# Shaping a nanobody against a rhodanese-like domain

The target, a rhodanese-like domain protein from a mine drainage metagenome: MTELQVPSIRAHELRNRVQRGERLALLDVRTPDEYEAIHAAGAILIPLDQFTSETVVNRLAAEGLSSTDQIYVLCHSGRRAMTACERVIHELPNVVHIQGGTLAWAQEGLPVVSGGEPNET

The starting binder, a nanobody: QVQLVESGGGLVQAGGSLRLSCAASGAEDIRLHMTWFRQAPGKEREFVAAVHDRNGSTTYLPSVKGRFTISRDNAKNTVYLQMSSLKPEDTAVYYCGGVELLGPFIFRRKRYWGQGTQVTVSS

The predicted pose of the binder on its target:
């Protein structure tokens, strides 16, 4: 039986997909305090300790997204996001780890916001 | 401009049924992804059901799956929640939420909320 490996994507490739208008489900697994200080615009907070396939599916549906969309997961620099993806990959094989996390996202010039909501400061 | 108006709540005995409606007004030129949430006293608001705006697929909170059915009438821009086999733990204020996707980028969204409709299930 072949074990599934979590794919990774570099922030610059994700930027290219965003520029082409691709629909992205974006999950942030950091703490609420980290998220409120700064997060990728549109990222939905699901802290790592609450990150399960069930919570992912329900939260995406609540935000008007589908669990069949590509699901990108980020944290600060990548480690927590890989842990989250590994937890759910067998049930959600469409998860992708964002290499370098929120830091790399911001360095590529992708938009960031502050506050407790995905899109507005 | 955009307003979501819930209706259909009320008092019902355990085992009974109710049908909730959420009508969107001022949204004729926009595509809203509409969902149902609920909030019981002393609890956080929780997701109940959604119907995906593109492919019509449905997602349910596990505790209501098989008892609740969400449906959409695109001509009326209205979403319904048919609730059957109601239990006292379904007692809550039920809210309709709408999400407007503002272009091709997921992080450009606008969220709307209705005022809520009370559902009370007595044992």
């Amino acid at each position: 039986m072949t074990e599934l490996q979590v794919p990774s994507i570099r922030a610059h490739e994700l930027r290219n997909r965003v520029q082409r208008g691709e629909r992205l489900a974006l999950l942030d697994v950091r703490t609420p305090d980290e998220y409120e200080a700064i997060h990728a615009a549109g990222a939905i907070l699901i802290p790592l300790d609450q990150f399960t396939s069930e919570t992912v599916v329900n939260r995406l549906a609540a935000e008007g997204l589908s669990s069949t969309d590509q699901i990108y997961v980020l944290c600060h620099s990548g480690r927590r996001a890989m842990t989250a993806c590994e937890r759910v990959i067998h049930e959600l094989p469409n998860v992708v780890h964002i290499q370098g996390g929120t830091l790399a996202w911001a360095q590529e010039g992708l938009p960031v916001v502050s506050g407790g909501e995905p899109n507005e400061t | 401009q955009v307003q979501l108006v819930e209706s259909g709540g009320g008092l019902v005995q355990a085992g009974g049924s109710l049908r909730l409606s959420c009508a969107a007004s001022g949204a004729e030129d926009i595509r809203l992804h509409m969902t149902w949430f609920r909030q019981a006293p002393g609890k956080e608001r929780e997701f109940v059901a959604a119907v995906h705006d593109r492919n019509g697929s449905t997602t349910y909170l596990p505790s209501v799956k098989g008892r609740f059915t969400i449906s959409r009438d695109n001509a009326k821009n209205t979403v319904y929640l048919q609730m059957s086999s109601l239990k006292p733990e379904d007692t809550a204020v039920y809210y309709c939420g709408g999400v407007e996707l503002l272009g091709p980028f997921i992080f450009r969204r606008k969220r709307y909320w209705g005022q809520g409709t009370q559902v009370t299930v007595s044992s």

The site includes a target helix carrying A61, A62 and E63, the following loop of G64, L65 and S66, and a largely nonpolar patch around V18, L24 and A41. Numbering runs sequentially along each chain and follows no antibody scheme. All structures and binding outcomes here are computed, not measured, and may be mistaken.

Each mutant is made from the template, the best binder so far, and its mutations carry forward only if it improves on that template.

## 1. R109L

In the binder's CDR3, R109 forms a salt bridge with target E63 and a hydrogen bond to the backbone of target G42. Does R109L weaken or strengthen binding?

It weakens predicted binding. The mutant finds no reliable pose, perhaps because leucine can make neither polar contact and nothing here compensates.

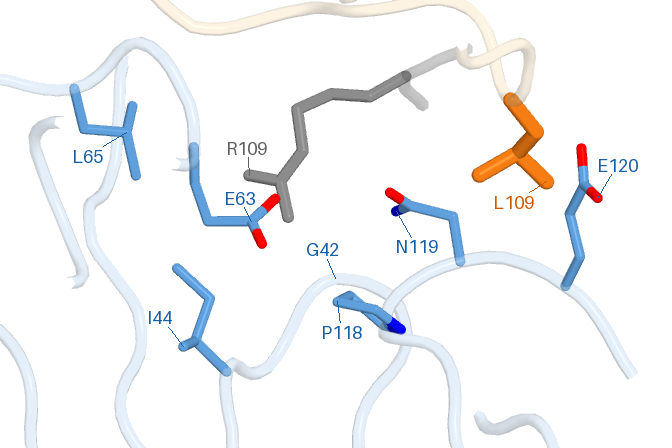
R109L overlaid on the template's pose near target G42 and E63, with the old side chain gray, the new one orange and target residues blue. In every panel, a dashed line is a polar contact in that particular model; the text goes by what most predictions agree on, which may be fewer bonds.

## 2. H33N and F107Y

Binder H33, in CDR1, rests on target G64. Binder F107 lies against target V18, A41 and P111 and makes a backbone hydrogen bond to N119. Is the mutant with H33N and F107Y a better binder?

Yes, it is predicted to be better, and it becomes the template. N33 hydrogen-bonds to the backbone of target G64, Y107 only grazes target G42, and binder L101 now meets target L65. Asparagine's amide may suit the accessible glycine backbone, but neither mutation is tested alone.

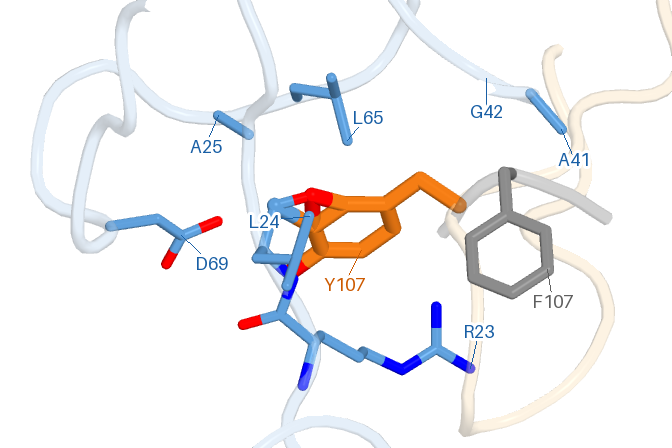
F107Y beside target L24, A41 and G42.

## 3. H52M

Binder H52, in CDR2, touches target S66. How would binding shift with H52M?

It would probably strengthen greatly, and M52 joins the template. Methionine lies along target G64, L65 and S66, so its flexible, nonpolar chain likely follows this loop better than a rigid, polar ring does.

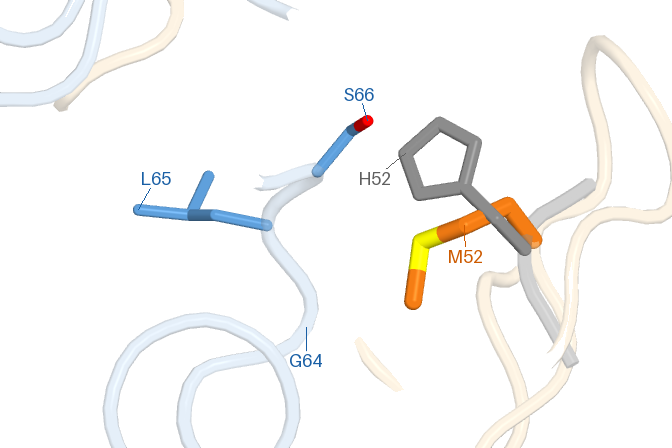
H52M beside target G64, L65 and S66.

## 4. R109L

Binder R109 now pairs with target E63 and leans on target L65. Does R109L outperform this template?

No, it is predicted to fall far short. L109 merely brushes target N119, although binder I106 gains contact with target A25. The likely cost is giving up both the salt bridge and the packing for little in return.

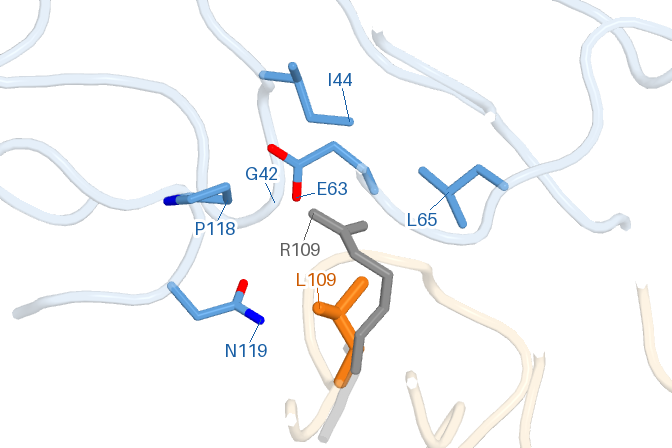
R109L with target E63, L65 and N119.

## 5. V99K, L101V and R111K

In the binder's CDR3, V99 sits against target G64, L101 skims target G64 and L65, and R111 hydrogen-bonds to the backbone of target A62. What do V99K, L101V and R111K do to affinity?

They lower predicted affinity sharply, and no dependable pose emerges. A charge at 99 may disturb close packing, and lysine at 111 lacks arginine's hydrogen-bonding geometry, but the effects cannot be separated.

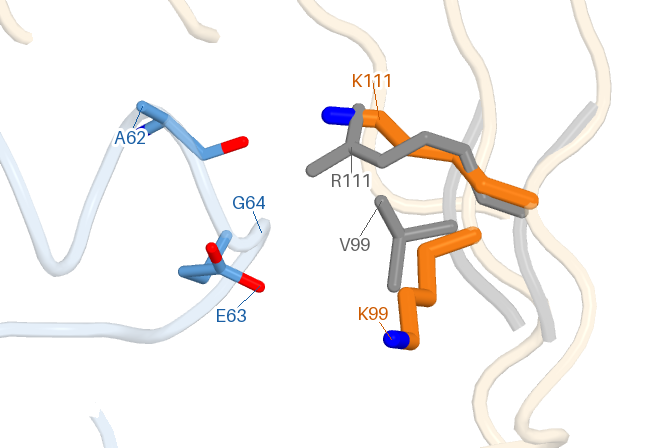
R111K and V99K overlaid on the template's pose near target A62, E63 and G64.

## 6. I106V, Y107M and R111Q

Binder I106 contacts target L24, Y107 covers target A41 and G42, and R111 bonds to the backbone of target A62. Do I106V, Y107M and R111Q bring stronger binding?

No, modelled binding is much weaker, and the binder's placement is uncertain. A methyl group, an aromatic ring and a positive charge disappear together, and any of these could matter.

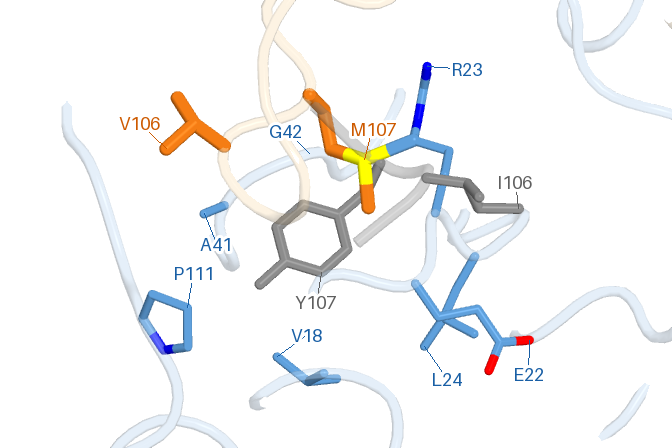
Y107M and I106V near target L24, A41 and G42.

## 7. S57T and L101I

Binder S57 has no lasting target contact, while L101 lightly touches target G64 and L65. Do S57T and L101I weaken or strengthen binding?

They weaken it in the prediction. T57 stays free of steady contact, I101 grazes target L65, and binder F47 loses its contact with target N58. These small changes do not clearly explain the decline.

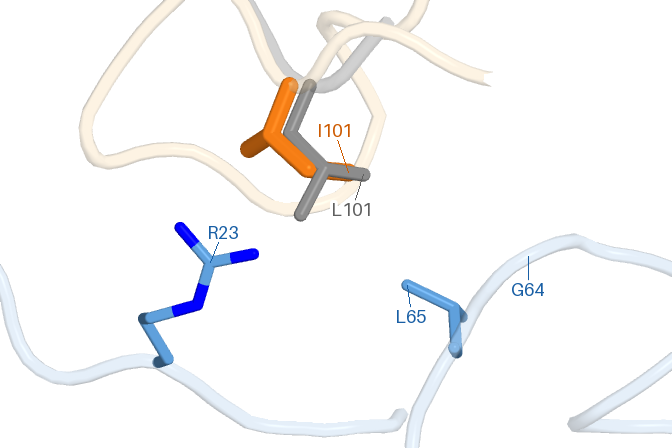
L101I near target R23, G64 and L65.

## 8. T59M

Binder T59, in CDR2, nestles against V57 and A61 on the target helix. Does T59M make a better binder?

No, it is predicted to make a far poorer one, with no settled pose. Compact threonine probably fits a space beside the helix that cannot hold the longer methionine.

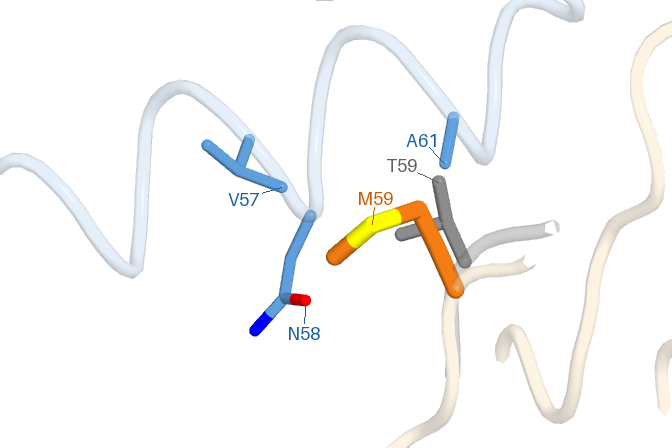
T59M beside target V57, N58 and A61.

## 9. E28D, M52N and V99I

Binder E28 makes no consistent contact, M52 spans target G64 to S66, and V99 meets target G64. How would binding shift with E28D, M52N and V99I?

It would likely weaken. D28 remains unengaged and I99 reaches target E63 and G64, but N52 hardly touches the loop. Losing methionine's packing is a plausible cause, consistent with mutant 3, though the other mutations may contribute.

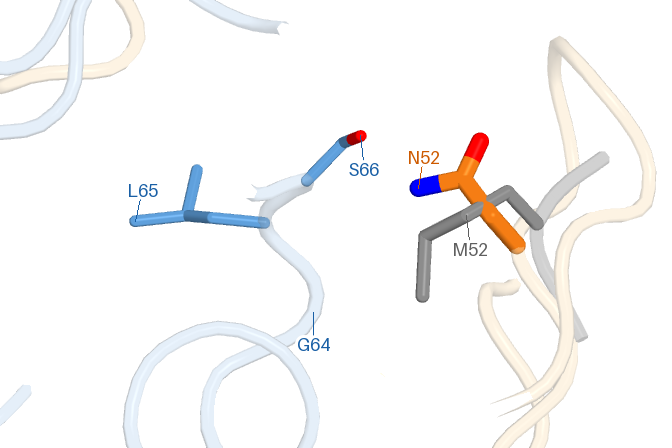
M52N beside target G64, L65 and S66.

## 10. R111L

Binder R111 donates a hydrogen bond to the backbone of target A62. Is it fair to say that R111L outperforms the template?

No, its computed binding is far worse, with no convincing pose. This single mutation suggests that R111 is an anchor. Backbone carbonyls at the end of a helix welcome a positive hydrogen-bond donor, which leucine cannot supply.

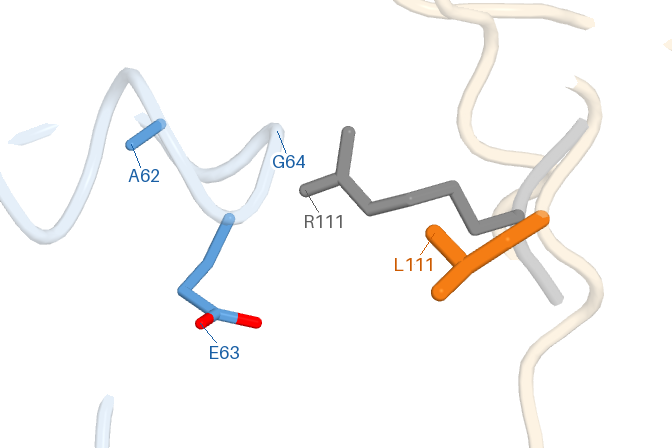
R111L overlaid on the template's pose near target A62, E63 and G64.

## 11. L101I, I106P and R109L

Binder L101 brushes target G64 and L65, I106 rests on target L24, and R109 pairs with target E63 while touching L65. What do L101I, I106P and R109L do to affinity?

They raise predicted affinity, and all three enter the template. The pose shifts: I101 and L109 both press on target L65, and P106 meets target A41. Binder F105 gains target L26 and G42, and binder N55 hydrogen-bonds to target T68. Meanwhile, binder Y107 leaves target A41, and R111 loses its bond to target A62.

Proline restricts the backbone and may reshape CDR3 so that leucine at 109, previously unfavorable, finds a nonpolar partner. No mutant isolates that effect.

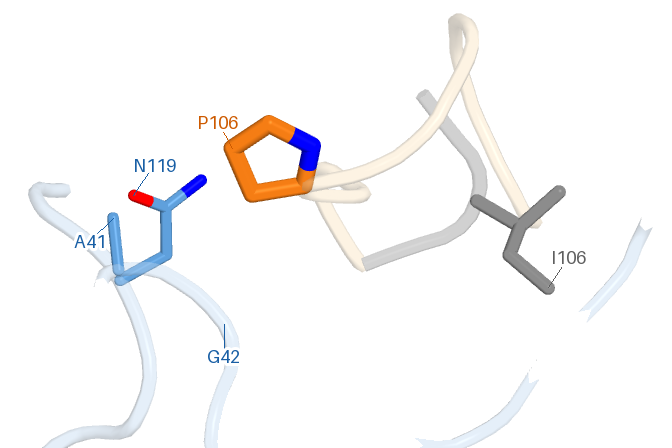
I106P near target A41, G42 and N119, with the earlier binder overlaid on the mutant's pose.

## 12. Y107G and L109R

Binder Y107 now hydrogen-bonds to the backbone of target L24 and has a backbone hydrogen bond with target N119. Binder L109 lies on target L65. Do Y107G and L109R bring stronger binding?

No, predicted binding weakens, and the pose moves again. R109 keeps target L65 and forms a salt bridge and hydrogen bond with target E63, while binder R111 regains target A62. However, G107 only skims target G42, and binder N55, I101 and F105 lose target T68, L65 and L26, respectively. Glycine may loosen CDR3, or arginine may suit this arrangement less well.

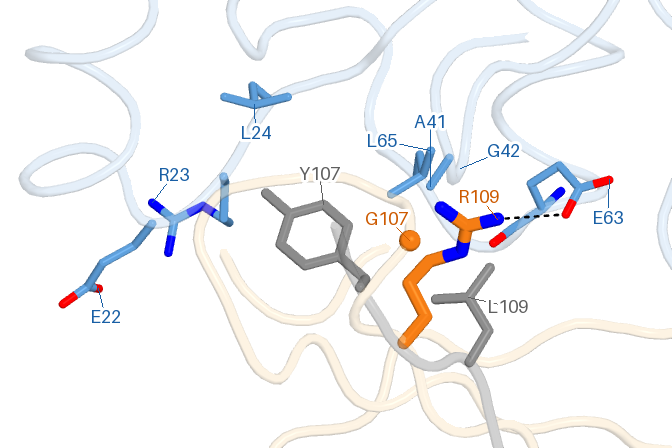
L109R and Y107G with target L24, G42, E63 and L65.

## 13. A50V, N55T and I101F

Binder A50 just reaches target A61, N55 hydrogen-bonds to target T68, and I101 contacts target L65. Do A50V, N55T and I101F weaken or strengthen binding?

They are expected to weaken it greatly, and no trustworthy pose results. Added bulk at 50 and 101 could crowd the interface, and threonine may miss the hydrogen bond.

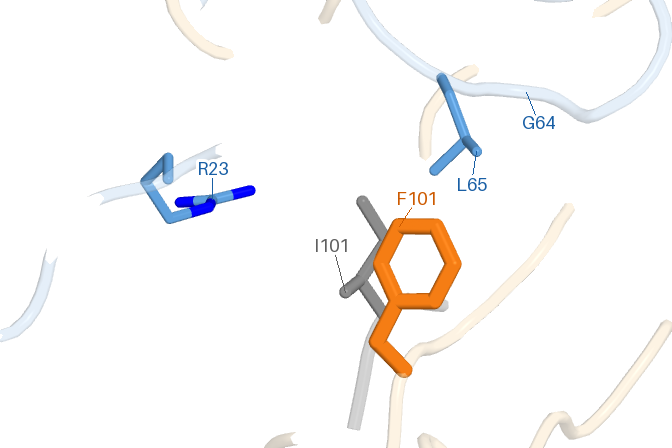
I101F overlaid on the template's pose near target R23, G64 and L65.

## 14. A50V

Binder A50, in CDR2, makes only glancing contact with target A61. Does A50V alone give a better binder?

No, it gives a poorer one by prediction. V50 does fit against target A61, and binder P62 gains target N58, but binder N55 loses target T68 and binder T59 loses target V57. The larger side chain probably nudges its neighbors away from their partners.

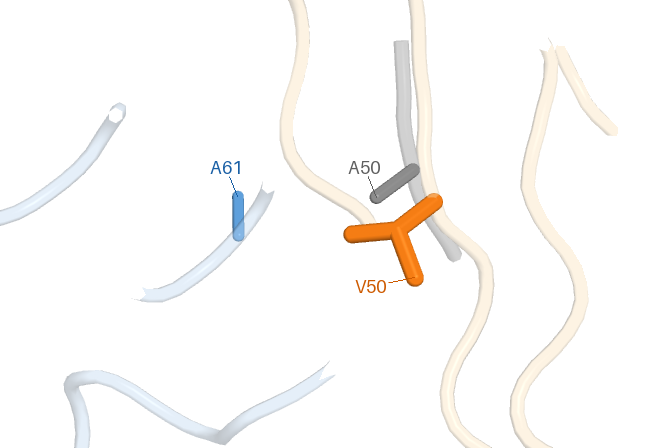
A50V beside target A61.

## 15. F105H, Y107E and R111H

Binder F105 sits among target V18, L24, L26 and G42. Y107 bonds to target L24 and N119, and R111 now engages both the charge and the backbone of target E63. How would binding shift with F105H, Y107E and R111H?

It would likely weaken severely, and the mutant has no well-defined pose. Histidine is more polar than phenylalanine and, unlike arginine, mostly uncharged, while glutamate brings a charge near the nonpolar patch. Each could contribute.

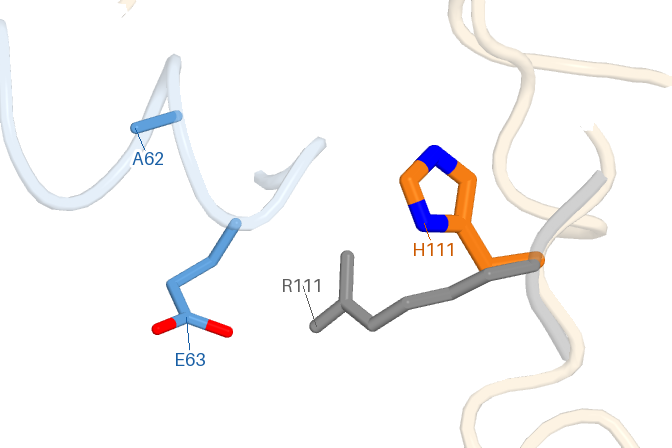
R111H overlaid on the template's pose near target A62 and E63.

## What this target wants

The best design is mutant 11, which carries H33N, H52M, L101I, I106P, F107Y and R109L. It is predicted to bind far better than the starting nanobody, through a confidently modelled interface.

Its sequence: QVQLVESGGGLVQAGGSLRLSCAASGAEDIRLNMTWFRQAPGKEREFVAAVMDRNGSTTYLPSVKGRFTISRDNAKNTVYLQMSSLKPEDTAVYYCGGVEILGPFPYRLKRYWGQGTQVTVSS

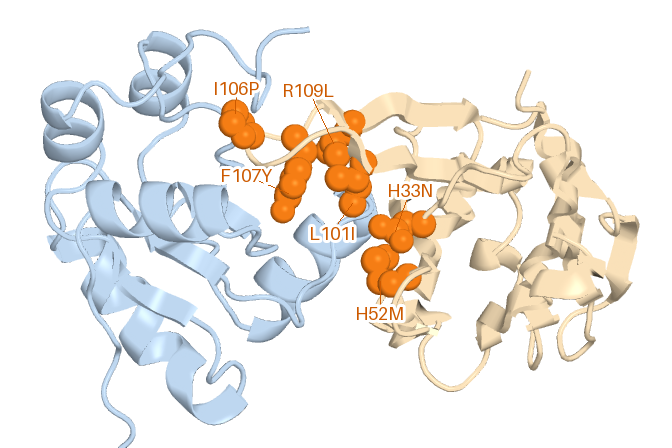
The final complex, with the target pale blue, the binder pale orange and side chains that differ from the start as orange spheres.

Along the target's G64 to S66 loop, the predictions favor flexible, nonpolar methionine at binder position 52, alongside a hydrogen-bonding amide at 33 and aliphatic side chains at 99, 101 and 109. Leucine at 109 is favored only in combination with binder I101 and P106; without them, arginine does better.

Against the target helix, they favor small residues at binder positions 50 and 59, beside the framework aromatics F37 and F47, and arginine at 111 to meet target E63. The preferred design also covers the nonpolar patch with binder F105 and P106 and makes hydrogen bonds through N55 and Y107.

The predictions argue against extra bulk at binder positions 50 and 59, polar residues at 52, and replacing R111, since every mutant lacking it fares far worse. Removing the aromatic residues F105 or Y107 also looks unfavorable, though that evidence comes only from combined mutations.